The target is the archaeal protein archease: MNYEYLDTSTADLTIRAFGKDLKEAFTNSAMAVFNTMVDAGSVSEQEIKLVSKKAKDIKSLFYDFIEEIIYFHDAEGLVFKTVKVEDIDEKNNTLRAVFKGENFNPKKHKPKNNIKAITYYDMKISHKNSGFEIEFTLDL

The starting design is a minibinder of 77 residues: SLKAAYLAIMERRISELARKYGVSDADRQFILDVVADGIANNRRLRPIDVAESEASPFELFYNRVQKEYNRLMFGEN

Computed backbone of the complex, before any changes:
Amino acid sequence: MNYEYLDTSTADLTIRAFGKDLKEAFTNSAMAVFNTMVDAGSVSEQEIKLVSKKAKDIKSLFYDFIEEIIYFHDAEGLVFKTVKVEDIDEKNNTLRAVFKGENFNPKKHKPKNNIKAITYYDMKISHKNSGFEIEFTLDL
Amino acid sequence: SLKAAYLAIMERRISELARKYGVSDADRQFILDVVADGIANNRRLRPIDVAESEASPFELFYNRVQKEYNRLMFGEN
Repeated sequence: MNYEYLDTSTADLTIRAFGKDLKEAFTNSAMAVFNTMVDAGSVSEQEIKLVSKKAKDIKSLFYDFIEEIIYFHDAEGLVFKTVKVEDIDEKNNTLRAVFKGENFNPKKHKPKNNIKAITYYDMKISHKNSGFEIEFTLDL
Repeated sequence: SLKAAYLAIMERRISELARKYGVSDADRQFILDVVADGIANNRRLRPIDVAESEASPFELFYNRVQKEYNRLMFGEN
């Protein structure tokens, strides 16, 4: 299982994502966010968006990574199908990722949720026996 | 083919720009792979949204590659 949506209200959505390593857990977290906005299956990979981020710690790095998705959607009108996290440097708290998607088109993409922000306070990044788990909440 | 010609043009420009901005060989190769995928699948590249005064050498390098790539592939200015 790559991710799951936990019980939601009209104001919040909590996501739990899994990965065998931190790159995969970040990837699956982003995939859950993509599918929160629209049906990701309806999105074509026509546009490439590169992301490069540096933060003070790994939780801030994750926060910035997800916030960039919200920003691209709000500022550039993008929706996404896939992301590949190319590298996460845990020592320096940097990442590089390649997002693929396209401009939102209301005739093609059925909107789901409008995301206002990612919440930092209740974010958990856990190292488990079989990999990583990230639990985080979106403000809708 | 036209795609092979575009890739050859972009490979030469990427090499020149990587030297200009002092970008590592690993970063040069990474961007060449992104460009090759874009050419093969007719994908558009979006710039990294960063002020020039705040941009790293890699970000300056990529944004220049991105502009030339889109101009070549799609006729953008």

The site lies mostly on the target's strands. One runs from Gln46 to Leu50, presenting the hydrophobic Ile48 and Leu50, and nearby strand residues include Val98 and the charged Glu86, Arg96 and Lys100. The binder lays its second helix across this surface, while the following loop pairs its backbone with the target's strand and reaches the target's helical residues Tyr71 and Glu76. The binder's third helix also meets the site.

All structures and binding outcomes here come from computer prediction, not experiment. Each mutant changes a binder residue and is compared with the working design, the best sequence found up to that point.

The first mutant carries D27A, in the second helix, and on this prediction it would bind more weakly. Asp27 forms a salt bridge with the target's Arg96, whereas alanine, short and uncharged, only grazes that residue. Losing the charge pair is the likely cost, and Asp27 stays.

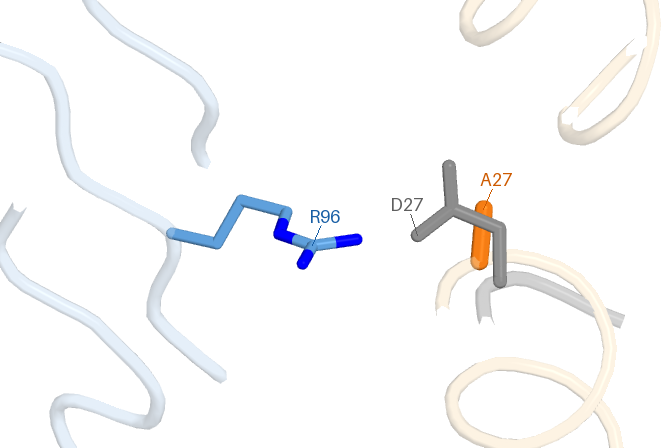
D27A beside the target's Arg96, with the old side chain in gray, the new one in orange and target residues in blue. Throughout, dashed lines are the polar contacts of just the one model drawn; some don't hold up in repeat predictions, and the text doesn't count them.

For A26R, one position earlier, the computed outcome is positive for binding. Ala26 has no lasting contact with the target, but the long, positively charged arginine reaches the target's Asp87 and forms a salt bridge. The gain plausibly comes from adding an attraction without giving up an existing contact. A26R joins the working design.

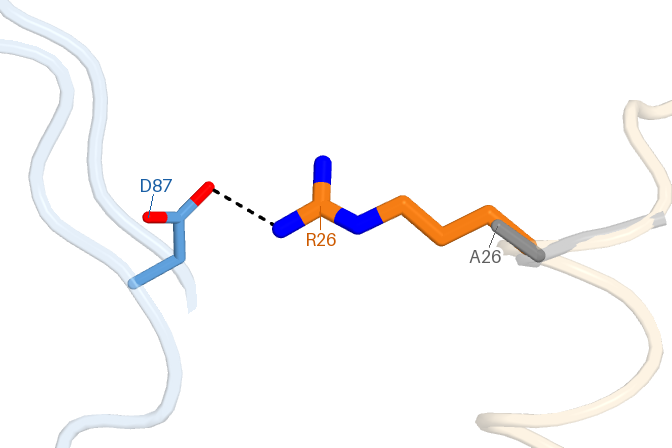
A26R and the target's Asp87.

Computationally, the mutant with D49P in the loop compares unfavorably with the working design. Asp49 hydrogen-bonds to the target's Tyr71, although it also sits near the like charge of Glu76. Proline has neither interaction and merely brushes the target's Lys49. It also restricts the backbone and lacks an amide hydrogen, which may suit this loop poorly. The mutation is dropped.

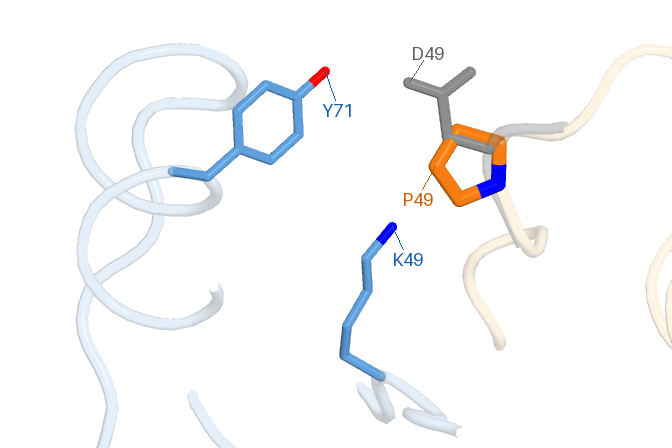
D49P with the target's Lys49 and Tyr71.

With R43M, earlier in the same loop, the binder is predicted to grip the target better. Arg43 makes a salt bridge with the target's Glu45 and a hydrogen bond to its backbone, but also brings positive charge close to the target's Lys100. Methionine gives up these polar interactions while still resting against Glu45, Gln46, Ile48 and Lys100. A neutral, flexible chain seems to fit better between opposite charges, keeping the packing without repelling either one. The working design now carries A26R and R43M.

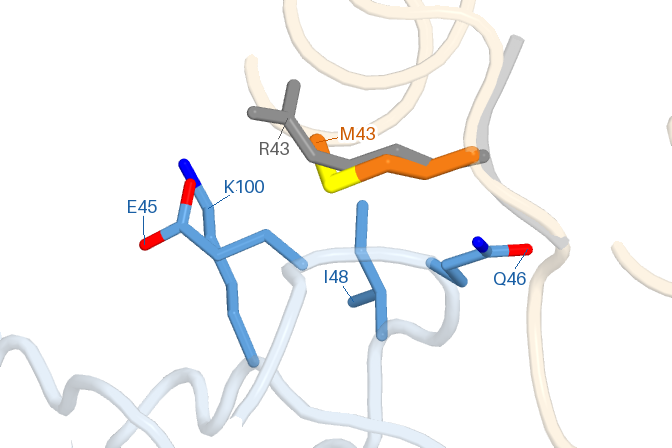
R43M among the target's Glu45, Gln46, Ile48 and Lys100.

The mutation V34F, in the second helix, would weaken binding on this prediction. Val34 sits against the target's Ile48 and Leu50. Phenylalanine keeps those contacts and extends to Lys49 and Val98, but the binder's Phe30 loses its own contact with Val98, and its Phe58 settles against Leu50. The larger ring may crowd a patch that is already well filled, so touching more of the target need not help. Val34 is retained.

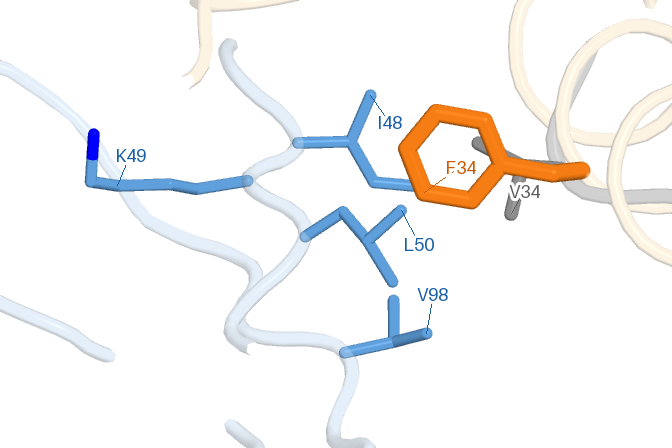
V34F with the target's Ile48, Lys49, Leu50 and Val98.

Computed against the working design, D49E is flat for binding. The longer glutamate loses the hydrogen bond to the target's Tyr71 and remains close to the negative Glu76. That bond therefore looks dispensable, which suggests that the earlier proline result owes more to backbone effects than to the missing bond. With no gain from the change, Asp49 stays.

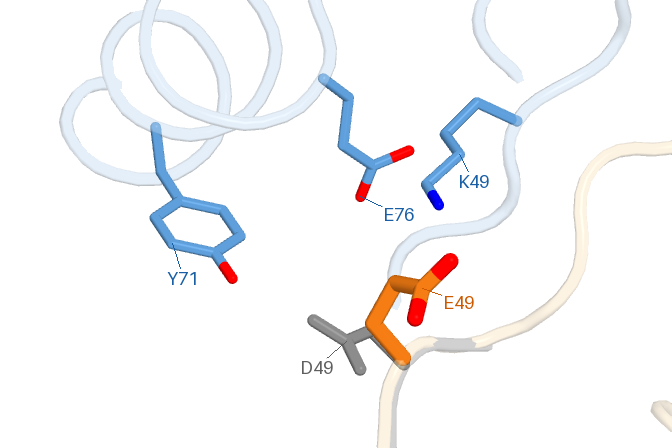
D49E near the target's Lys49, Tyr71 and Glu76.

In the model, the mutant carrying F30Y binds comparably to the working design. Phe30, on the second helix, lies against the target's Leu50, Glu86, Arg96 and Val98. Tyrosine loses the Leu50 contact but keeps the rest, so an aromatic ring appears to serve here with or without a hydroxyl. The working design keeps phenylalanine.

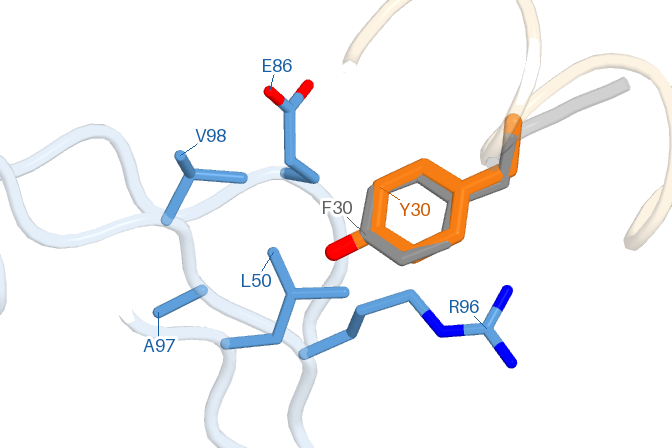
F30Y with the target's Leu50, Glu86, Arg96 and Val98.

With F30D at the same position, the predicted grip is worse. Aspartate forms a salt bridge with the target's Arg96 but gives up the ring's packing, and the binder's Phe58 now leans on Leu50 and Arg96. A small charged group is apparently a poor substitute for a broad surface covering hydrophobic residues and the aliphatic stems of charged ones. The mutant is set aside.

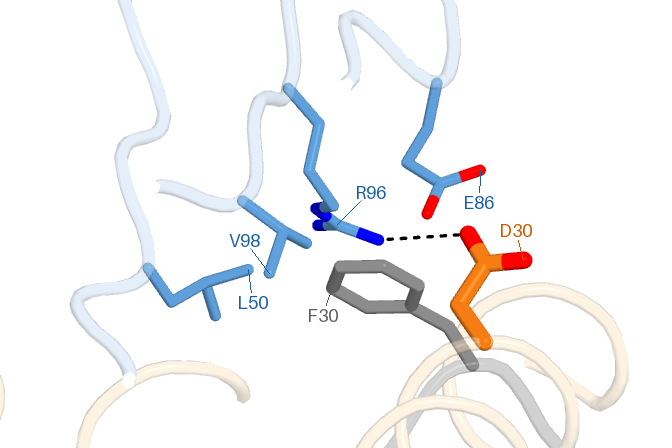
F30D with the target's Leu50, Glu86, Arg96 and Val98.

On this prediction, the loop mutation R46H would make binding weaker. Arg46 forms salt bridges with the target's Glu47 and Glu76 and a hydrogen bond with Asn103, while lying along Glu47, Lys49 and Leu78. Histidine preserves that packing and the backbone pairing with the target's Ile48, and it hydrogen-bonds to Glu47. It loses the salt bridges and the link to Asn103, however, suggesting that arginine's reach and positive charge matter here. Arg46 remains.

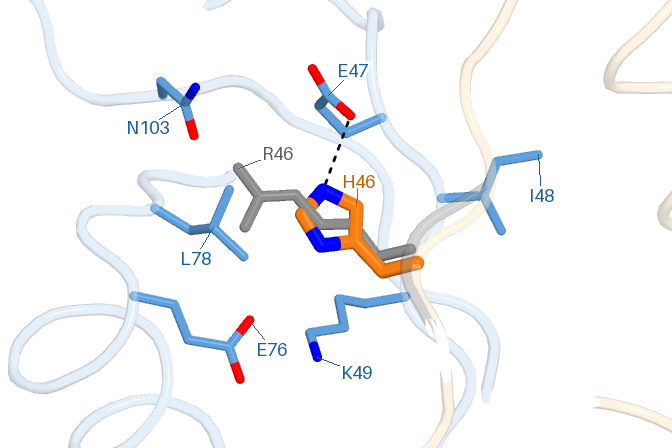
R46H with the target's Glu47, Ile48, Lys49, Glu76, Leu78 and Asn103.

For S56T, in the loop just before the third helix, the computed effect on binding is neutral. Neither serine nor threonine keeps up any contact with the target, so the extra methyl group has little to act on. The working design is unchanged.

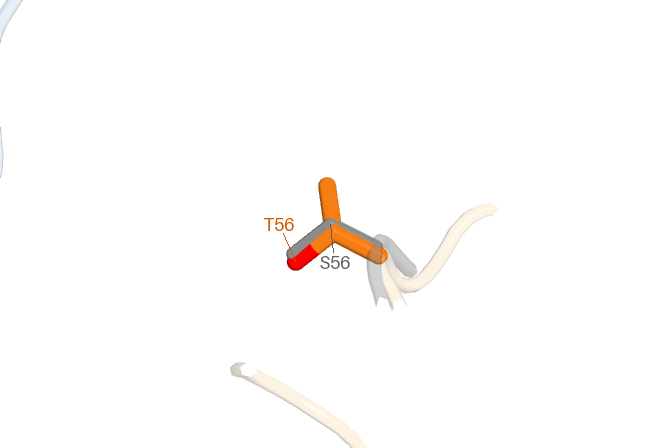
S56T, with no target residue close enough to be drawn.

The mutant carrying N42G, just after the second helix, is modelled to bind much like the working design. Asn42 does not engage the target in any consistent way, and neither does glycine. The loop seems to tolerate the loss of this side chain, but the mutation is not adopted.

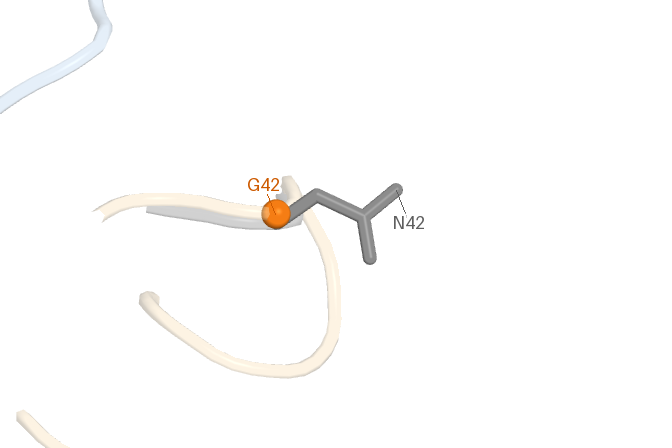
N42G, with no target residue near enough to appear.

With L45E, further along that loop, the binder is expected to grip the target far worse. Both leucine and glutamate touch the target's Ile48, and the binder's Phe58 gains contacts with Leu50 and Arg96, so the contacts alone do not explain the size of the drop. One possibility is that a carboxylate beside a hydrophobic residue sheds water without finding a polar partner in return. Leu45 is kept.

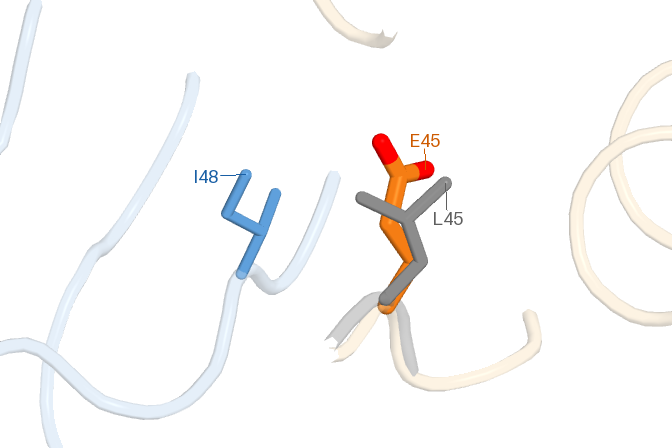
L45E beside the target's Ile48.

The neighboring mutation R44H would leave binding about the same on this prediction. Like arginine, histidine lies against the target's Glu47 and makes backbone hydrogen bonds with Gln46 and Ile48. This position seems to work mainly through its main chain, which would explain why the swap is tolerated here but not at binder position 46, where the side chain forms salt bridges. Arg44 stays.

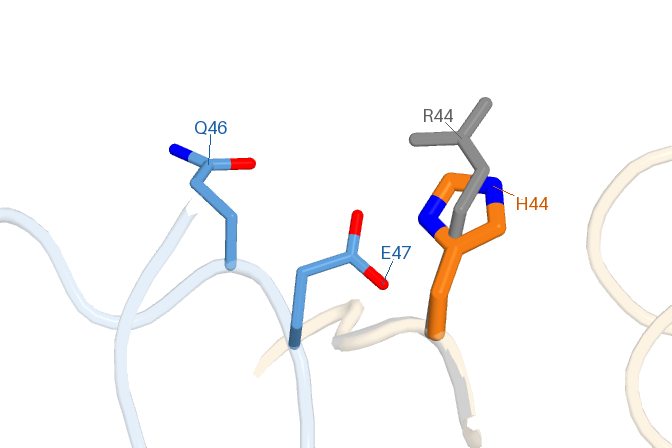
R44H with the target's Gln46 and Glu47.

For F58W, in the third helix, the computed outcome is level with the working design. Phe58 meets the target's Arg96 in the starting design, but in the working design it only skims Leu50. Tryptophan does the same, so its larger ring finds no additional surface to cover. The mutation is not carried forward.

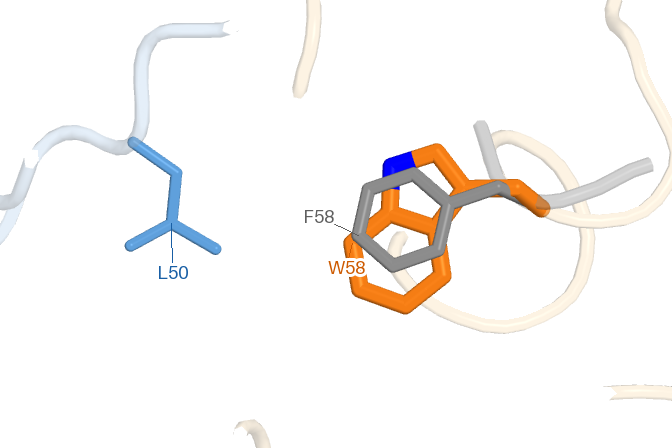
F58W near the target's Leu50.

Computationally, the mutant carrying F30E binds far less favorably than the working design. Glutamate forms a salt bridge with the target's Arg96 but loses the ring's contacts with Leu50 and Val98, and the binder's Phe58 again comes to rest on Leu50 and Arg96. Unlike the shorter aspartate, glutamate also presses against the target's negative Glu86. That repulsion, added to the lost aromatic packing, may account for the larger penalty. Phe30 stays.

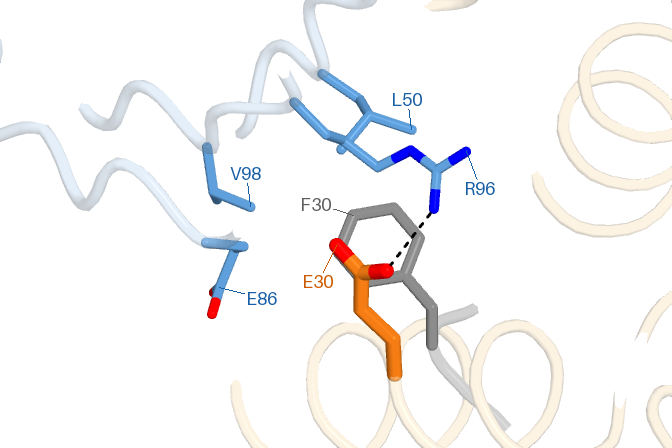
F30E with the target's Leu50, Glu86, Arg96 and Val98.

With M43L in the loop, the predicted grip is about the same. Leucine reproduces methionine's contacts with the target's Glu45, Gln46, Ile48 and Lys100. This supports the idea that the position favors a neutral, hydrophobic side chain, with no special need for sulfur. The working design retains Met43.

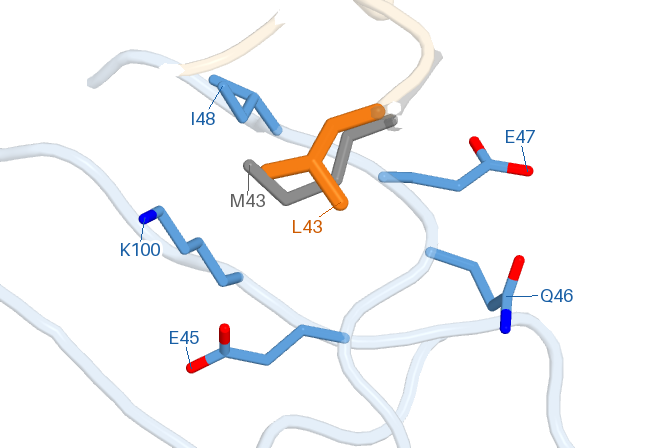
M43L among the target's Glu45, Gln46, Glu47, Ile48 and Lys100.

On this prediction, M43E would make binding weaker. Glutamate still touches the target's Gln46, Ile48 and Lys100 and gains a salt bridge with Lys100, but it places negative charge near Glu45. The binder's Val34 also loses contact with the target's Ile48. The situation mirrors the original arginine: either charge attracts one neighbor and repels the other, which probably explains why neutral side chains fare better. Met43 is kept.

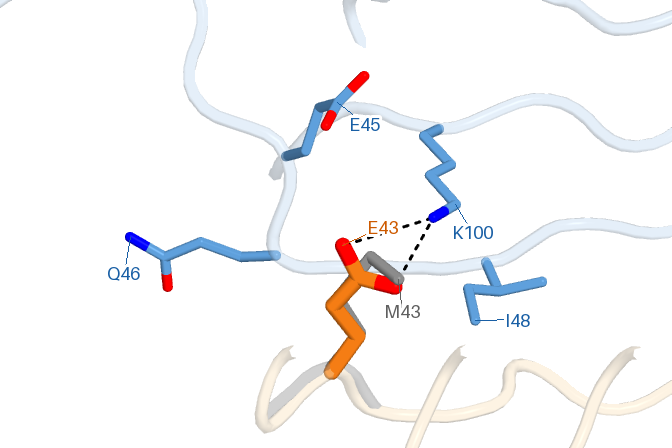
M43E among the target's Glu45, Gln46, Ile48 and Lys100.

For Y62H, in the third helix, the computed outcome is negative for binding. Tyr62 rests on the target's Leu50, and histidine does too, so no lost contact accounts for the result. The smaller, more polar ring may cover the leucine less well. The mutation is discarded.

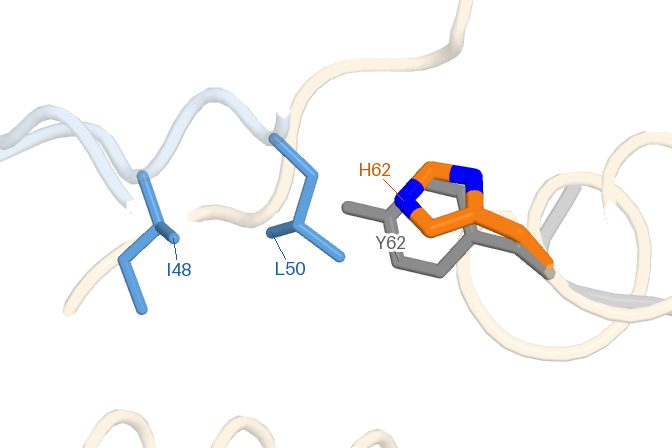
Y62H with the target's Ile48 and Leu50.

The mutant with Y62M is modelled to compare unfavorably with the working design. Methionine also keeps the contact with the target's Leu50, and new contacts appear elsewhere: the binder's Ile31, Arg46 and Phe58 touch the target's Leu50, Ile48 and Ser52, respectively. These do not explain the decline. Since both a polar ring and a nonpolar chain fall short, tyrosine's size and shape may be what counts, and Tyr62 remains.

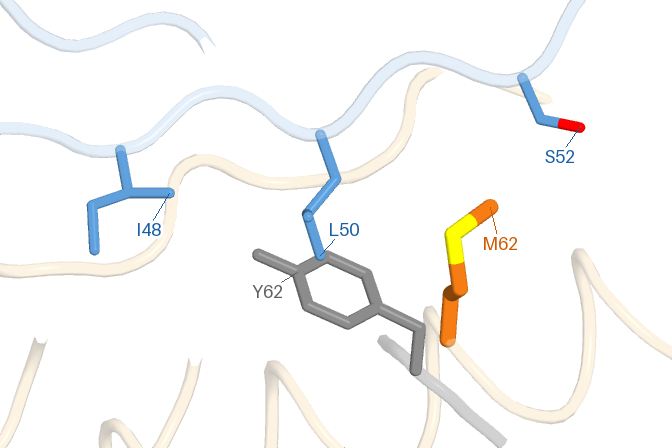
Y62M with the target's Ile48, Leu50 and Ser52.

The best design overall carries A26R and R43M: SLKAAYLAIMERRISELARKYGVSDRDRQFILDVVADGIANNMRLRPIDVAESEASPFELFYNRVQKEYNRLMFGEN

It is predicted to bind far better than the starting design, and its interface is modelled with confidence. The salt bridge from Arg26 to the target's Asp87 is not among the steady contacts of this final model, so that explanation for the benefit of A26R remains tentative.

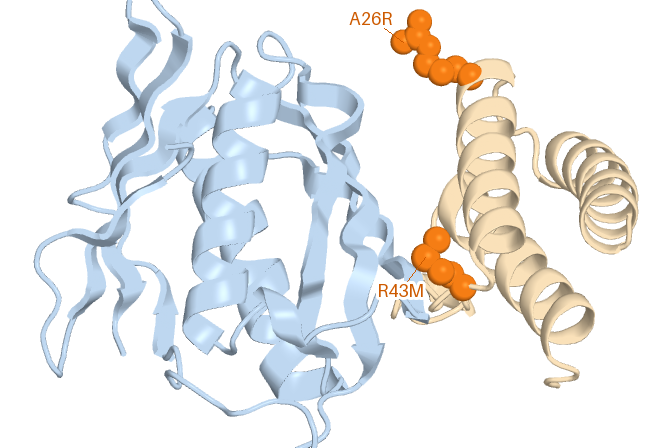
The final complex, with the target in pale blue, the binder in pale orange and the side chains that differ from the start as orange spheres.

Against this target, the predictions favor well-fitted, uncharged cover for Ile48, Leu50 and Val98. In the binder, that means phenylalanine or tyrosine at position 30, the compact valine at 34, leucine at 45 and tyrosine at 62. Binder position 43, between the target's Glu45 and Lys100, does best with a neutral hydrophobic residue such as methionine or leucine.

Around that core, the predictions favor matched charges: the binder's Asp27 facing the target's Arg96, its Arg46 reaching Glu47 and Glu76, and an arginine at its position 26. The binder's Asp37 also pairs with the target's Lys100, although no mutant tests its value. Backbone hydrogen bonds from binder residues 44, 46 and 47 hold the loop along the target's strand. Binder positions 42, 44, 56 and 58 each accept the substitution tried, and position 49 takes aspartate or glutamate.

The changes to avoid in the binder, as computed, are acidic residues at 30 and 45 above all, followed by either charge at 43, a bulky ring at 34, proline at 49, and smaller replacements for Asp27, Arg46 or Tyr62.